# A nanobody against a bacterial nucleotidyltransferase

The target is a nucleotidyltransferase, or one domain of it, from the Bacteroidota/Chlorobiota group. The site combines an aromatic helix face, a neighbouring strand and loops bearing polar and charged side chains.

Target sequence: MDKKYALNIAKRFSAEIKNIISAENVILFGSYAKGNYHKWSDIDIAIIVKNSNFDYFDIYKKLGAITLKLDTRIEPIIMDRTKDYSGFIESIKKEGIVIRS

Starting nanobody: QVQLVESGGGLVQAGGSLTLSCVASGRTFSGPALGWFRQAPGKEREFVAAIRLINGRTNYADSVKGRFTISRDDAKNTVYLQMNSLKPEETAVYYCAAGLYYRGMERQEGPLYWGQGTQVTVSS

The predicted pose of the binder on its target:
């Protein structure tokens, strides 16, 4: 598996989630974005939202069904852009690859 | 903001069992993983177990493998820690935690949200 595959999976994932969550940005980050991945690496996908007024268990259950369909290594991470207290979202935007929703 | 409420702690004899519960609620981000940590008097908080909300994959500290089981009930937004064959050295405050990122929970990296904790006392 390579970076090209991870980008394709991230794009397909971004398309699948349109009816589940209103993402402002979808960003591939982590080892696949940096190029230092290995066989067991997760495919880290940031889902940036304007607000987080939703049921986390419900949303992550629906995301789980999509990962089973596409690739079980997908690690989706929902992030509220108004609550970037640690600067983690800023870091992801800087180092990641924007996929688009 | 996410609210994590633990329950199920108490006093148990060595070799006994307890089930801890953590109810996760709130309209704010709780992250893709829930887990349990513990802190014994005079010690640093240590990882016990985590469960990935996406697919239910679990991870355990070596010291509890085979004796503790983490599980979840999606209908109740609840995560459980079944603790069997308890040892006196497992006396601690047990904390529920929500992690921004699954691998970060194991190493306490990235933003974490904590419950208030529940006391477990294992008598010899």
């Amino acid at each position: 598996m390579d970076k090209k595959y991870a980008l394709n999976i991230a794009k397909r994932f971004s398309a699948e989630i349109k009816n589940i969550i209103s993402a402002e940005n979808v960003i591939l980050f982590g080892s696949y974005a940096k190029g230092n991945y290995h066989k067991w690496s997760d495919i880290d996908i940031a889902i940036i939202v304007k607000n987080s007024n939703f049921d986390y268990f419900d949303i992550y259950k629906k995301l789980g069904a999509i990962t089973l369909k596409l690739d079980t290594r997908i690690e989706p991470i929902i992030m509220d852009r108004t609550k970037d207290y640690s600067g983690f979202i800023e870091s992801i935007k800087k180092e990641g690859i924007v996929i688009r929703s | 903001q996410v609210q994590l409420v633990e329950s199920g702690g108490g006093l148990v004899q060595a070799g006994g069992s307890l089930t801890l519960s953590c109810v996760a609620s709130g309209r704010t981000f709780s992250g893709p993983a829930l887990g349990w940590f513990r802190q014994a008097p005079g010690k640093e908080r240590e990882f016990v177990a985590a469960i990935r909300l996406i697919n239910g994959r679990t991870n355990y500290a070596d010291s509890v493998k085979g004796r503790f089981t983490i599980s979840r009930d999606d209908a109740k937004n609840t995560v459980y820690l079944q603790m069997n064959s308890l040892k006196p050295e497992e006396t601690a405050v047990y904390y529920c935690a929500a992690g921004l990122y699954y691998r970060g929970m194991e190493r306490q990296e990235g933003p974490l949200y904590w419950g208030q904790g529940t006391q477990v006392t294992v008598s010899s």

Numbering runs sequentially along each chain, rather than by an antibody scheme. All structures and shifts in binding described here come from computation, not experiment. Each mutant changes the binder and is compared with the reference, the best design so far.

At the start, the binder's CDR1, CDR2 and framework cover target Tyr56, Phe57 and Tyr60 on the helix. CDR3 reaches target Ile77 on the strand and the acidic Asp42 and Asp44.

## The three loops across helix and strand

The first mutant changes leucine 53 to tyrosine and arginine 103 to lysine, and predicted binding is reduced. In the reference, the leucine rests on target Phe57, and the arginine forms salt bridges with target Asp42 and Asp44. The mutant cannot be placed reliably, so either change could be responsible.

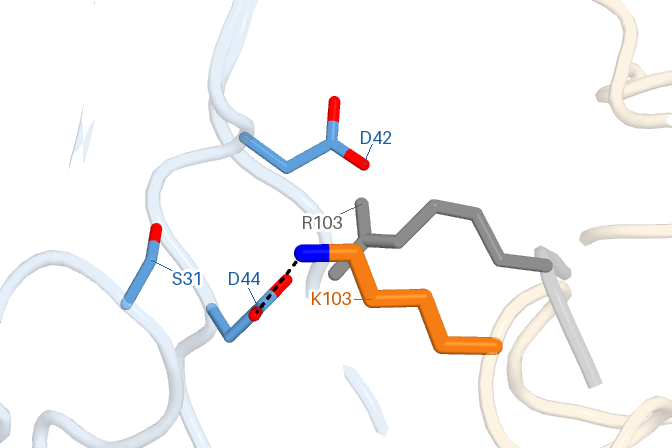
Arginine 103 to lysine near target Asp42 and Asp44, with the old side chain gray, the new one orange and target residues blue. Throughout, dashed lines are the polar contacts of just the one model drawn; the discussion ignores those that don't recur across predictions.

Changing threonine 28 to aspartate leaves predicted binding about the same. Where threonine only grazes the target, aspartate hydrogen-bonds to target Ser52 and forms a salt bridge with Lys83. It also lies near target Asp80, whose like charge may cancel the gain.

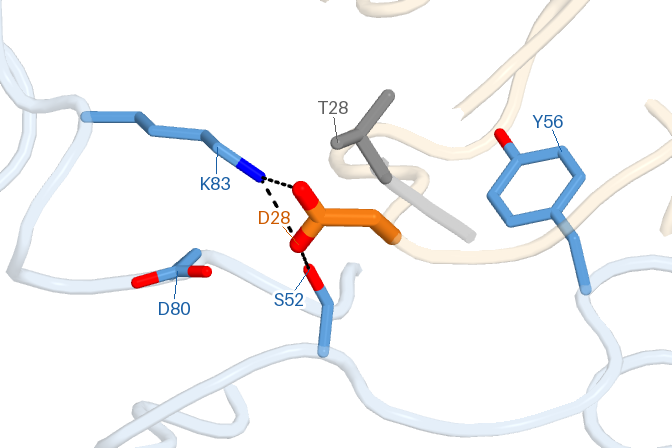
Threonine 28 to aspartate, with target Ser52, Asp80 and Lys83.

Proline 32 to leucine with arginine 57 to serine is predicted to weaken binding. The proline sits against target Tyr60, while the arginine just brushes target Thr72. No dependable structure emerges to separate their effects.

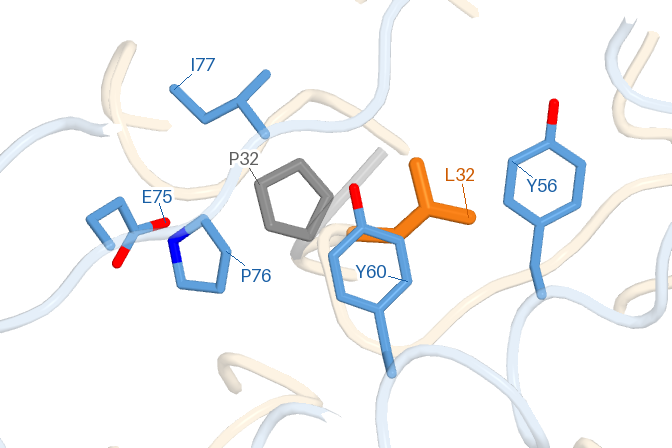
Proline 32 to leucine, overlaid on the reference pose near target Tyr60 and Ile77.

The next mutant combines phenylalanine 29 to alanine, leucine 53 to arginine, tyrosine 101 to arginine and tyrosine 102 to valine, and predicted affinity falls. The first three original residues lie against target Tyr56 and Ile78, Phe57, and Ile77, respectively. Shrinking or charging them plausibly costs hydrophobic contact, though the mutant's placement is uncertain.

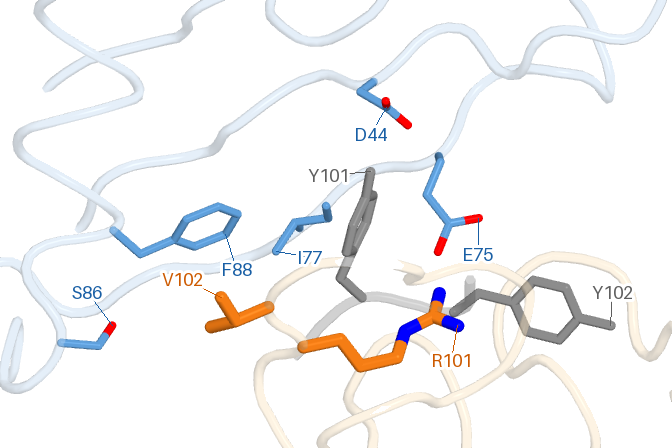
Tyrosine 101 to arginine and tyrosine 102 to valine, overlaid on the reference pose near target Glu75, Ile77 and Phe88.

## Loop backbones and the interface rim

Proline 111 to alanine is predicted to destabilize the complex. This CDR3 proline has no lasting contact with the target, and the mutant's position is unresolved, so contacts offer no explanation.

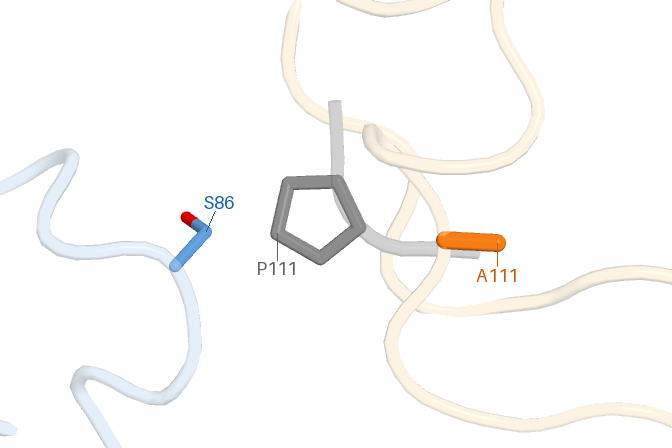
Proline 111 to alanine, with target Ser86.

Glycine 31 to phenylalanine with proline 111 to leucine is predicted to be harmless. Neither new side chain holds a contact. The binder shifts, its Arg52 gaining a hydrogen bond to the backbone of target Ile74 while some packing elsewhere is lost. Proline thus seems dispensable at 111, at least in this pairing.

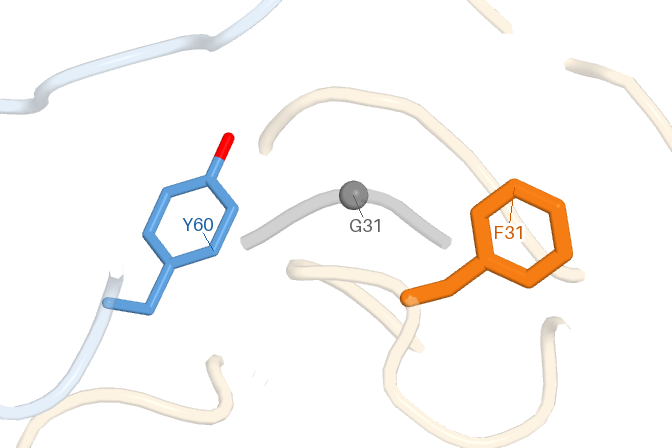
Glycine 31 to phenylalanine, with target Tyr60.

With phenylalanine 29 to isoleucine, proline 32 to tryptophan, isoleucine 54 to leucine and arginine 103 to asparagine, predicted binding is reduced. All four positions touch the target in the reference, with Ile54 nestled among target Tyr60, Leu63, Gly64 and Pro76. Crowding or lost charge pairing could contribute, but there is no trustworthy pose to check.

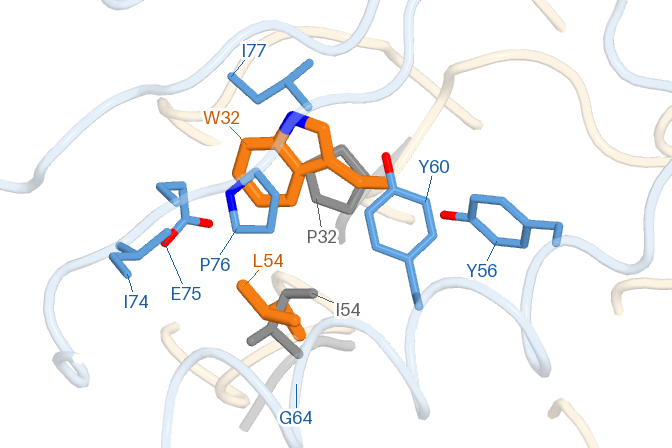
Isoleucine 54 to leucine and proline 32 to tryptophan, with target Tyr60, Gly64 and Pro76.

Arginine 57 to proline is predicted to be harmful. The arginine hardly meets target Thr72, and the mutant has no clear placement. Proline may distort CDR2, although losing the arginine itself could also matter.

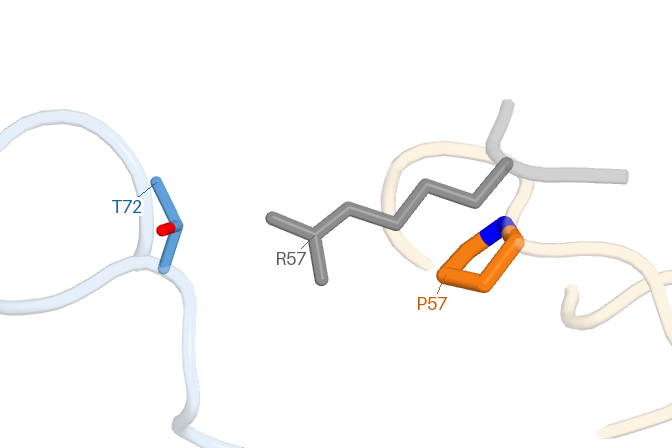
Arginine 57 to proline, with target Thr72.

Threonine 28 to alanine with tyrosine 102 to histidine leaves predicted affinity essentially level. Both positions were largely idle. Alanine now rests on target Phe54 and Tyr56, and histidine hydrogen-bonds to target Asp42, while binder Phe29 leaves target Ile78. New contacts need not add up to a gain.

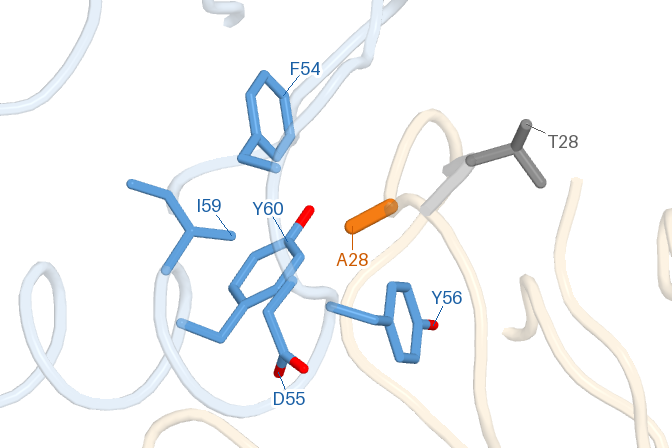
Threonine 28 to alanine near target Phe54 and Tyr56, with the old binder overlaid on the new pose.

## CDR1 and its neighbours along the strand

Proline 32 to asparagine is predicted to strengthen binding. Asparagine keeps the contact with target Tyr60, adds one with Ile77 and hydrogen-bonds to Glu75. Nearby, binder Ser30 and Gly31 gain hydrogen bonds to the target. A compact amide seems suited to this partly polar junction of helix and strand. This mutant becomes the reference.

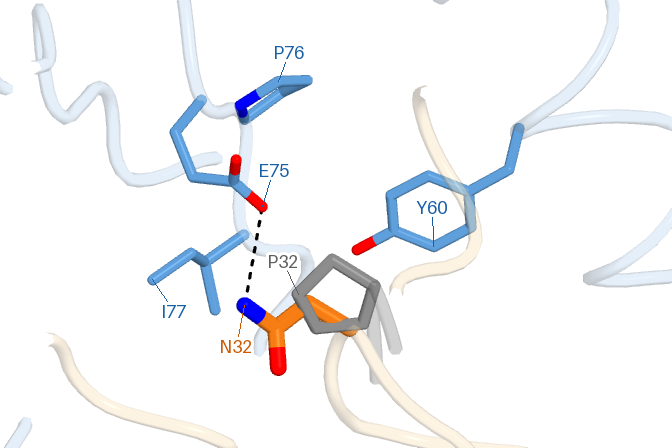
Proline 32 to asparagine, with target Tyr60, Glu75 and Ile77.

Predicted affinity falls sharply for leucine 53 to proline with asparagine 55 to arginine. The leucine now spans target Phe57 and Tyr60, whereas the asparagine only skims Glu75. Proline might spoil both packing and loop shape, but the changes are not separated and no reliable pose results.

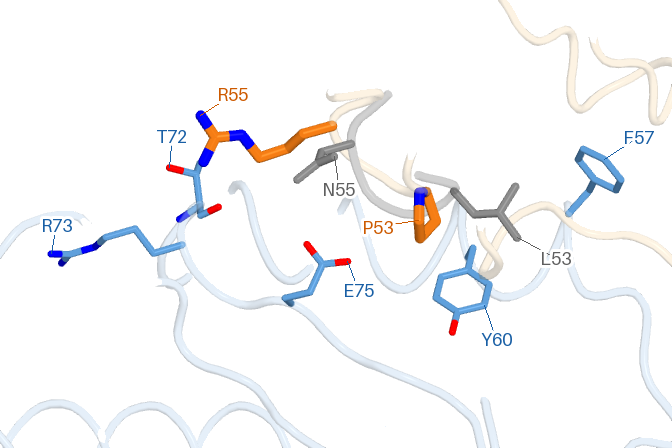
Leucine 53 to proline and asparagine 55 to arginine, overlaid on the reference pose near target Phe57, Tyr60 and Glu75.

Serine 30 to alanine with arginine 103 to lysine leaves predicted binding roughly unchanged. The serine's hydrogen bonds to target Asp80 and Tyr85 disappear, as does the arginine's salt bridge to Asp44. These polar links appear expendable here, perhaps offset by binder Met105 settling on target Phe88.

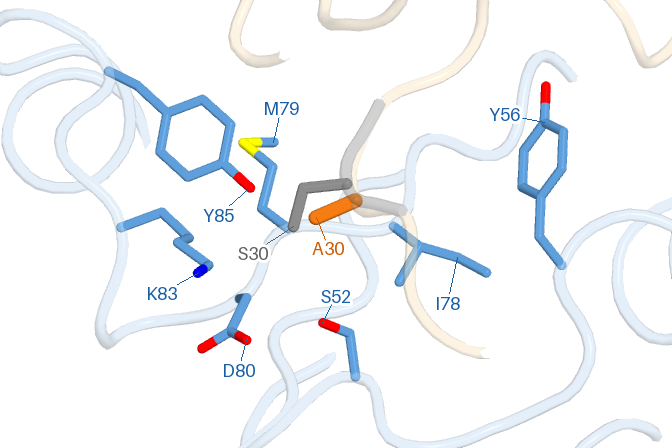
Serine 30 to alanine, with target Asp80 and Tyr85.

Arginine 27 to histidine is predicted to make little difference. Histidine still leans on target Asn53 but gives up hydrogen bonds to Asn53 and Phe54. Binder Thr28 gains one to target Ser52, which may compensate.

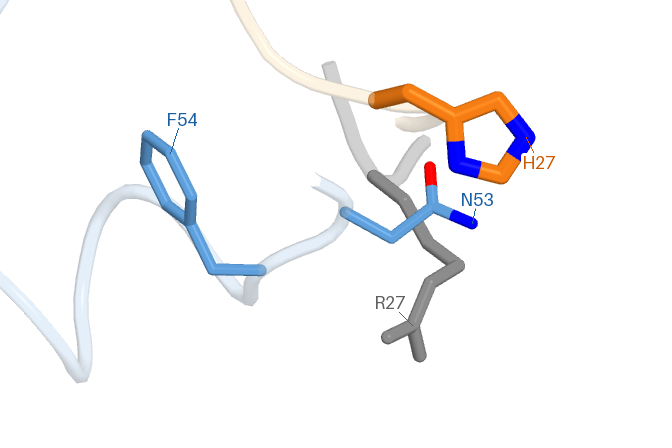
Arginine 27 to histidine, with target Asn53 and Phe54.

Together, arginine 27 to tyrosine, asparagine 32 to histidine, tyrosine 102 to isoleucine and arginine 103 to histidine are predicted to destabilize the complex severely. At stake are the reference's polar links to target Asn53, Glu75 and Asp44, and the tyrosine's packing on target Phe29 and Phe88. Replacing Asn32 is a reasonable suspect, but the mutant cannot be positioned with confidence.

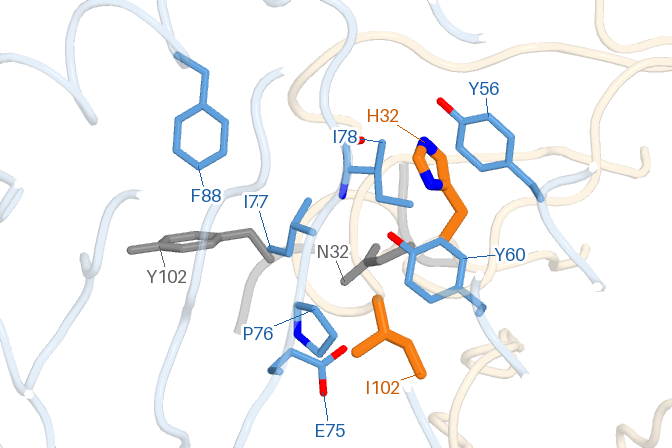
Asparagine 32 to histidine and tyrosine 102 to isoleucine, overlaid on the reference pose near target Tyr60, Glu75 and Phe88.

Threonine 28 to asparagine with tyrosine 102 to methionine is predicted to strengthen binding greatly. Simple contact with target Ser52 gives way to backbone hydrogen bonds from binder residues 28 and 29. Methionine gives up the tyrosine's aromatic packing and only brushes target Ile77. Better anchoring of CDR1 may explain the gain, though neither change is tested alone. Both enter the reference.

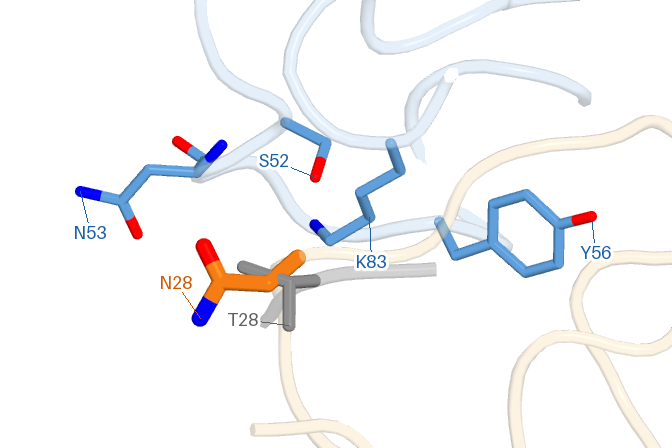
Threonine 28 to asparagine, with target Ser52 and Lys83.

## The aromatic helix face

Predicted affinity rises with arginine 27 to histidine, phenylalanine 29 to glycine, glycine 31 to phenylalanine and isoleucine 54 to tryptophan. The binder shifts, and its Phe31 takes over from Phe29 against target Tyr56, while histidine loses the arginine's hold on target Asn53. Tryptophan keeps contact with target Tyr60, Gly64 and Pro76, trades Leu63 for Glu75, and hydrogen-bonds to the Ile74 backbone. Its broad ring and NH group plausibly suit this groove, but the credit belongs to the set. All four changes carry forward.

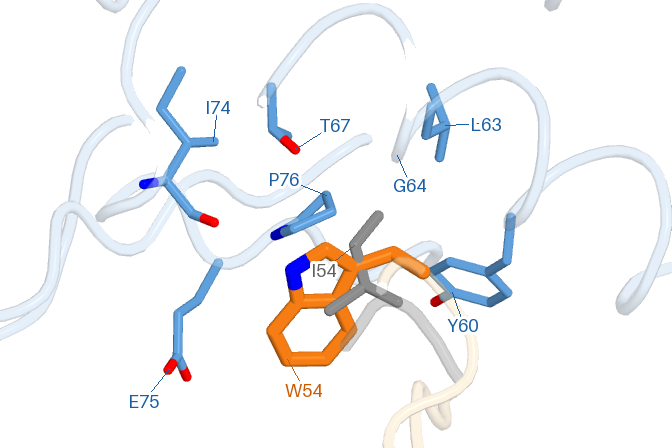
Isoleucine 54 to tryptophan, with target Tyr60, Gly64, Ile74, Glu75 and Pro76.

Glycine 26 to threonine, glycine 29 to isoleucine, arginine 57 to methionine and tyrosine 113 to aspartate are together predicted to weaken binding. No new side chain makes a firm contact, and binder residues 28, 29 and 30 lose hydrogen bonds to target Ser52, Tyr56 and Asp80, respectively. Branched residues may hinder the backbone shape that the glycines allow.

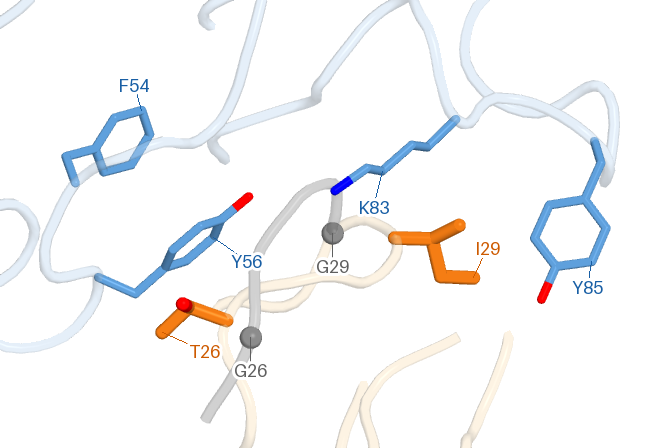
Glycine 29 to isoleucine and glycine 26 to threonine, with target Phe54 and Tyr56.

For leucine 53 to tyrosine with tyrosine 101 to phenylalanine, predicted binding is greatly reduced. Tyrosine touches target Phe57 and Tyr60 as leucine did, and phenylalanine gains contact with target Phe88. However, binder Leu34 and Val79 leave target Phe57, and binder Phe31 leaves Tyr56. The larger residue at 53 may prop the surfaces apart.

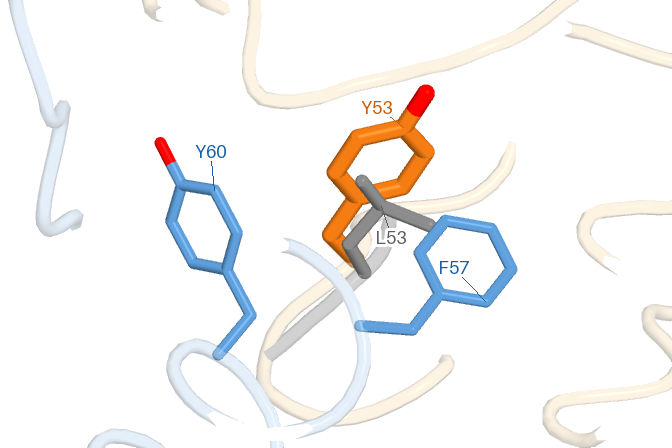
Leucine 53 to tyrosine, with target Phe57 and Tyr60.

## The interface as a whole

The best design carries His27, Asn28, Gly29, Phe31, Asn32, Trp54 and Met102. Its modelled interface is confident, and its predicted binding is much stronger than that of the starting nanobody.

Final sequence: QVQLVESGGGLVQAGGSLTLSCVASGHNGSFNALGWFRQAPGKEREFVAAIRLWNGRTNYADSVKGRFTISRDDAKNTVYLQMNSLKPEETAVYYCAAGLYMRGMERQEGPLYWGQGTQVTVSS

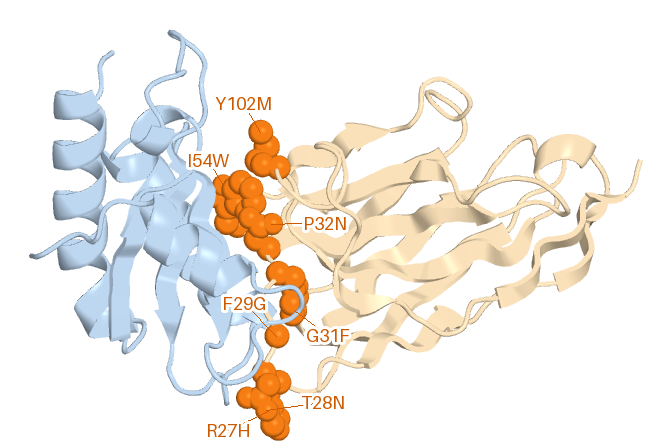
The final complex, with the target pale blue, the binder pale orange and side chains that differ from the start as orange spheres.

The predictions favor close hydrophobic cover of the target's aromatic helix. Binder Leu53, Leu34 and framework residues including Ala24 and Val79 surround target Phe57. In the final pose, aromatics at binder 31 and 54 meet target Tyr56 and the groove between Tyr60 and Pro76, while binder Leu100 and Arg103 rest on target Phe88.

They also favor a CDR1 able to hydrogen-bond along the site, with asparagine at 28 and, alongside Phe31, glycine at 29. Asparagine at 32 is the only gain traced to a single change. The salt bridge from binder 103 appears optional, and an acid at 28 brings no predicted benefit.

The changes to avoid are proline at 57, alanine at 111 and probably bulky residues at 32 or any replacement of Leu53. Every mutant of those last two kinds is predicted to weaken binding, though each carries other changes too.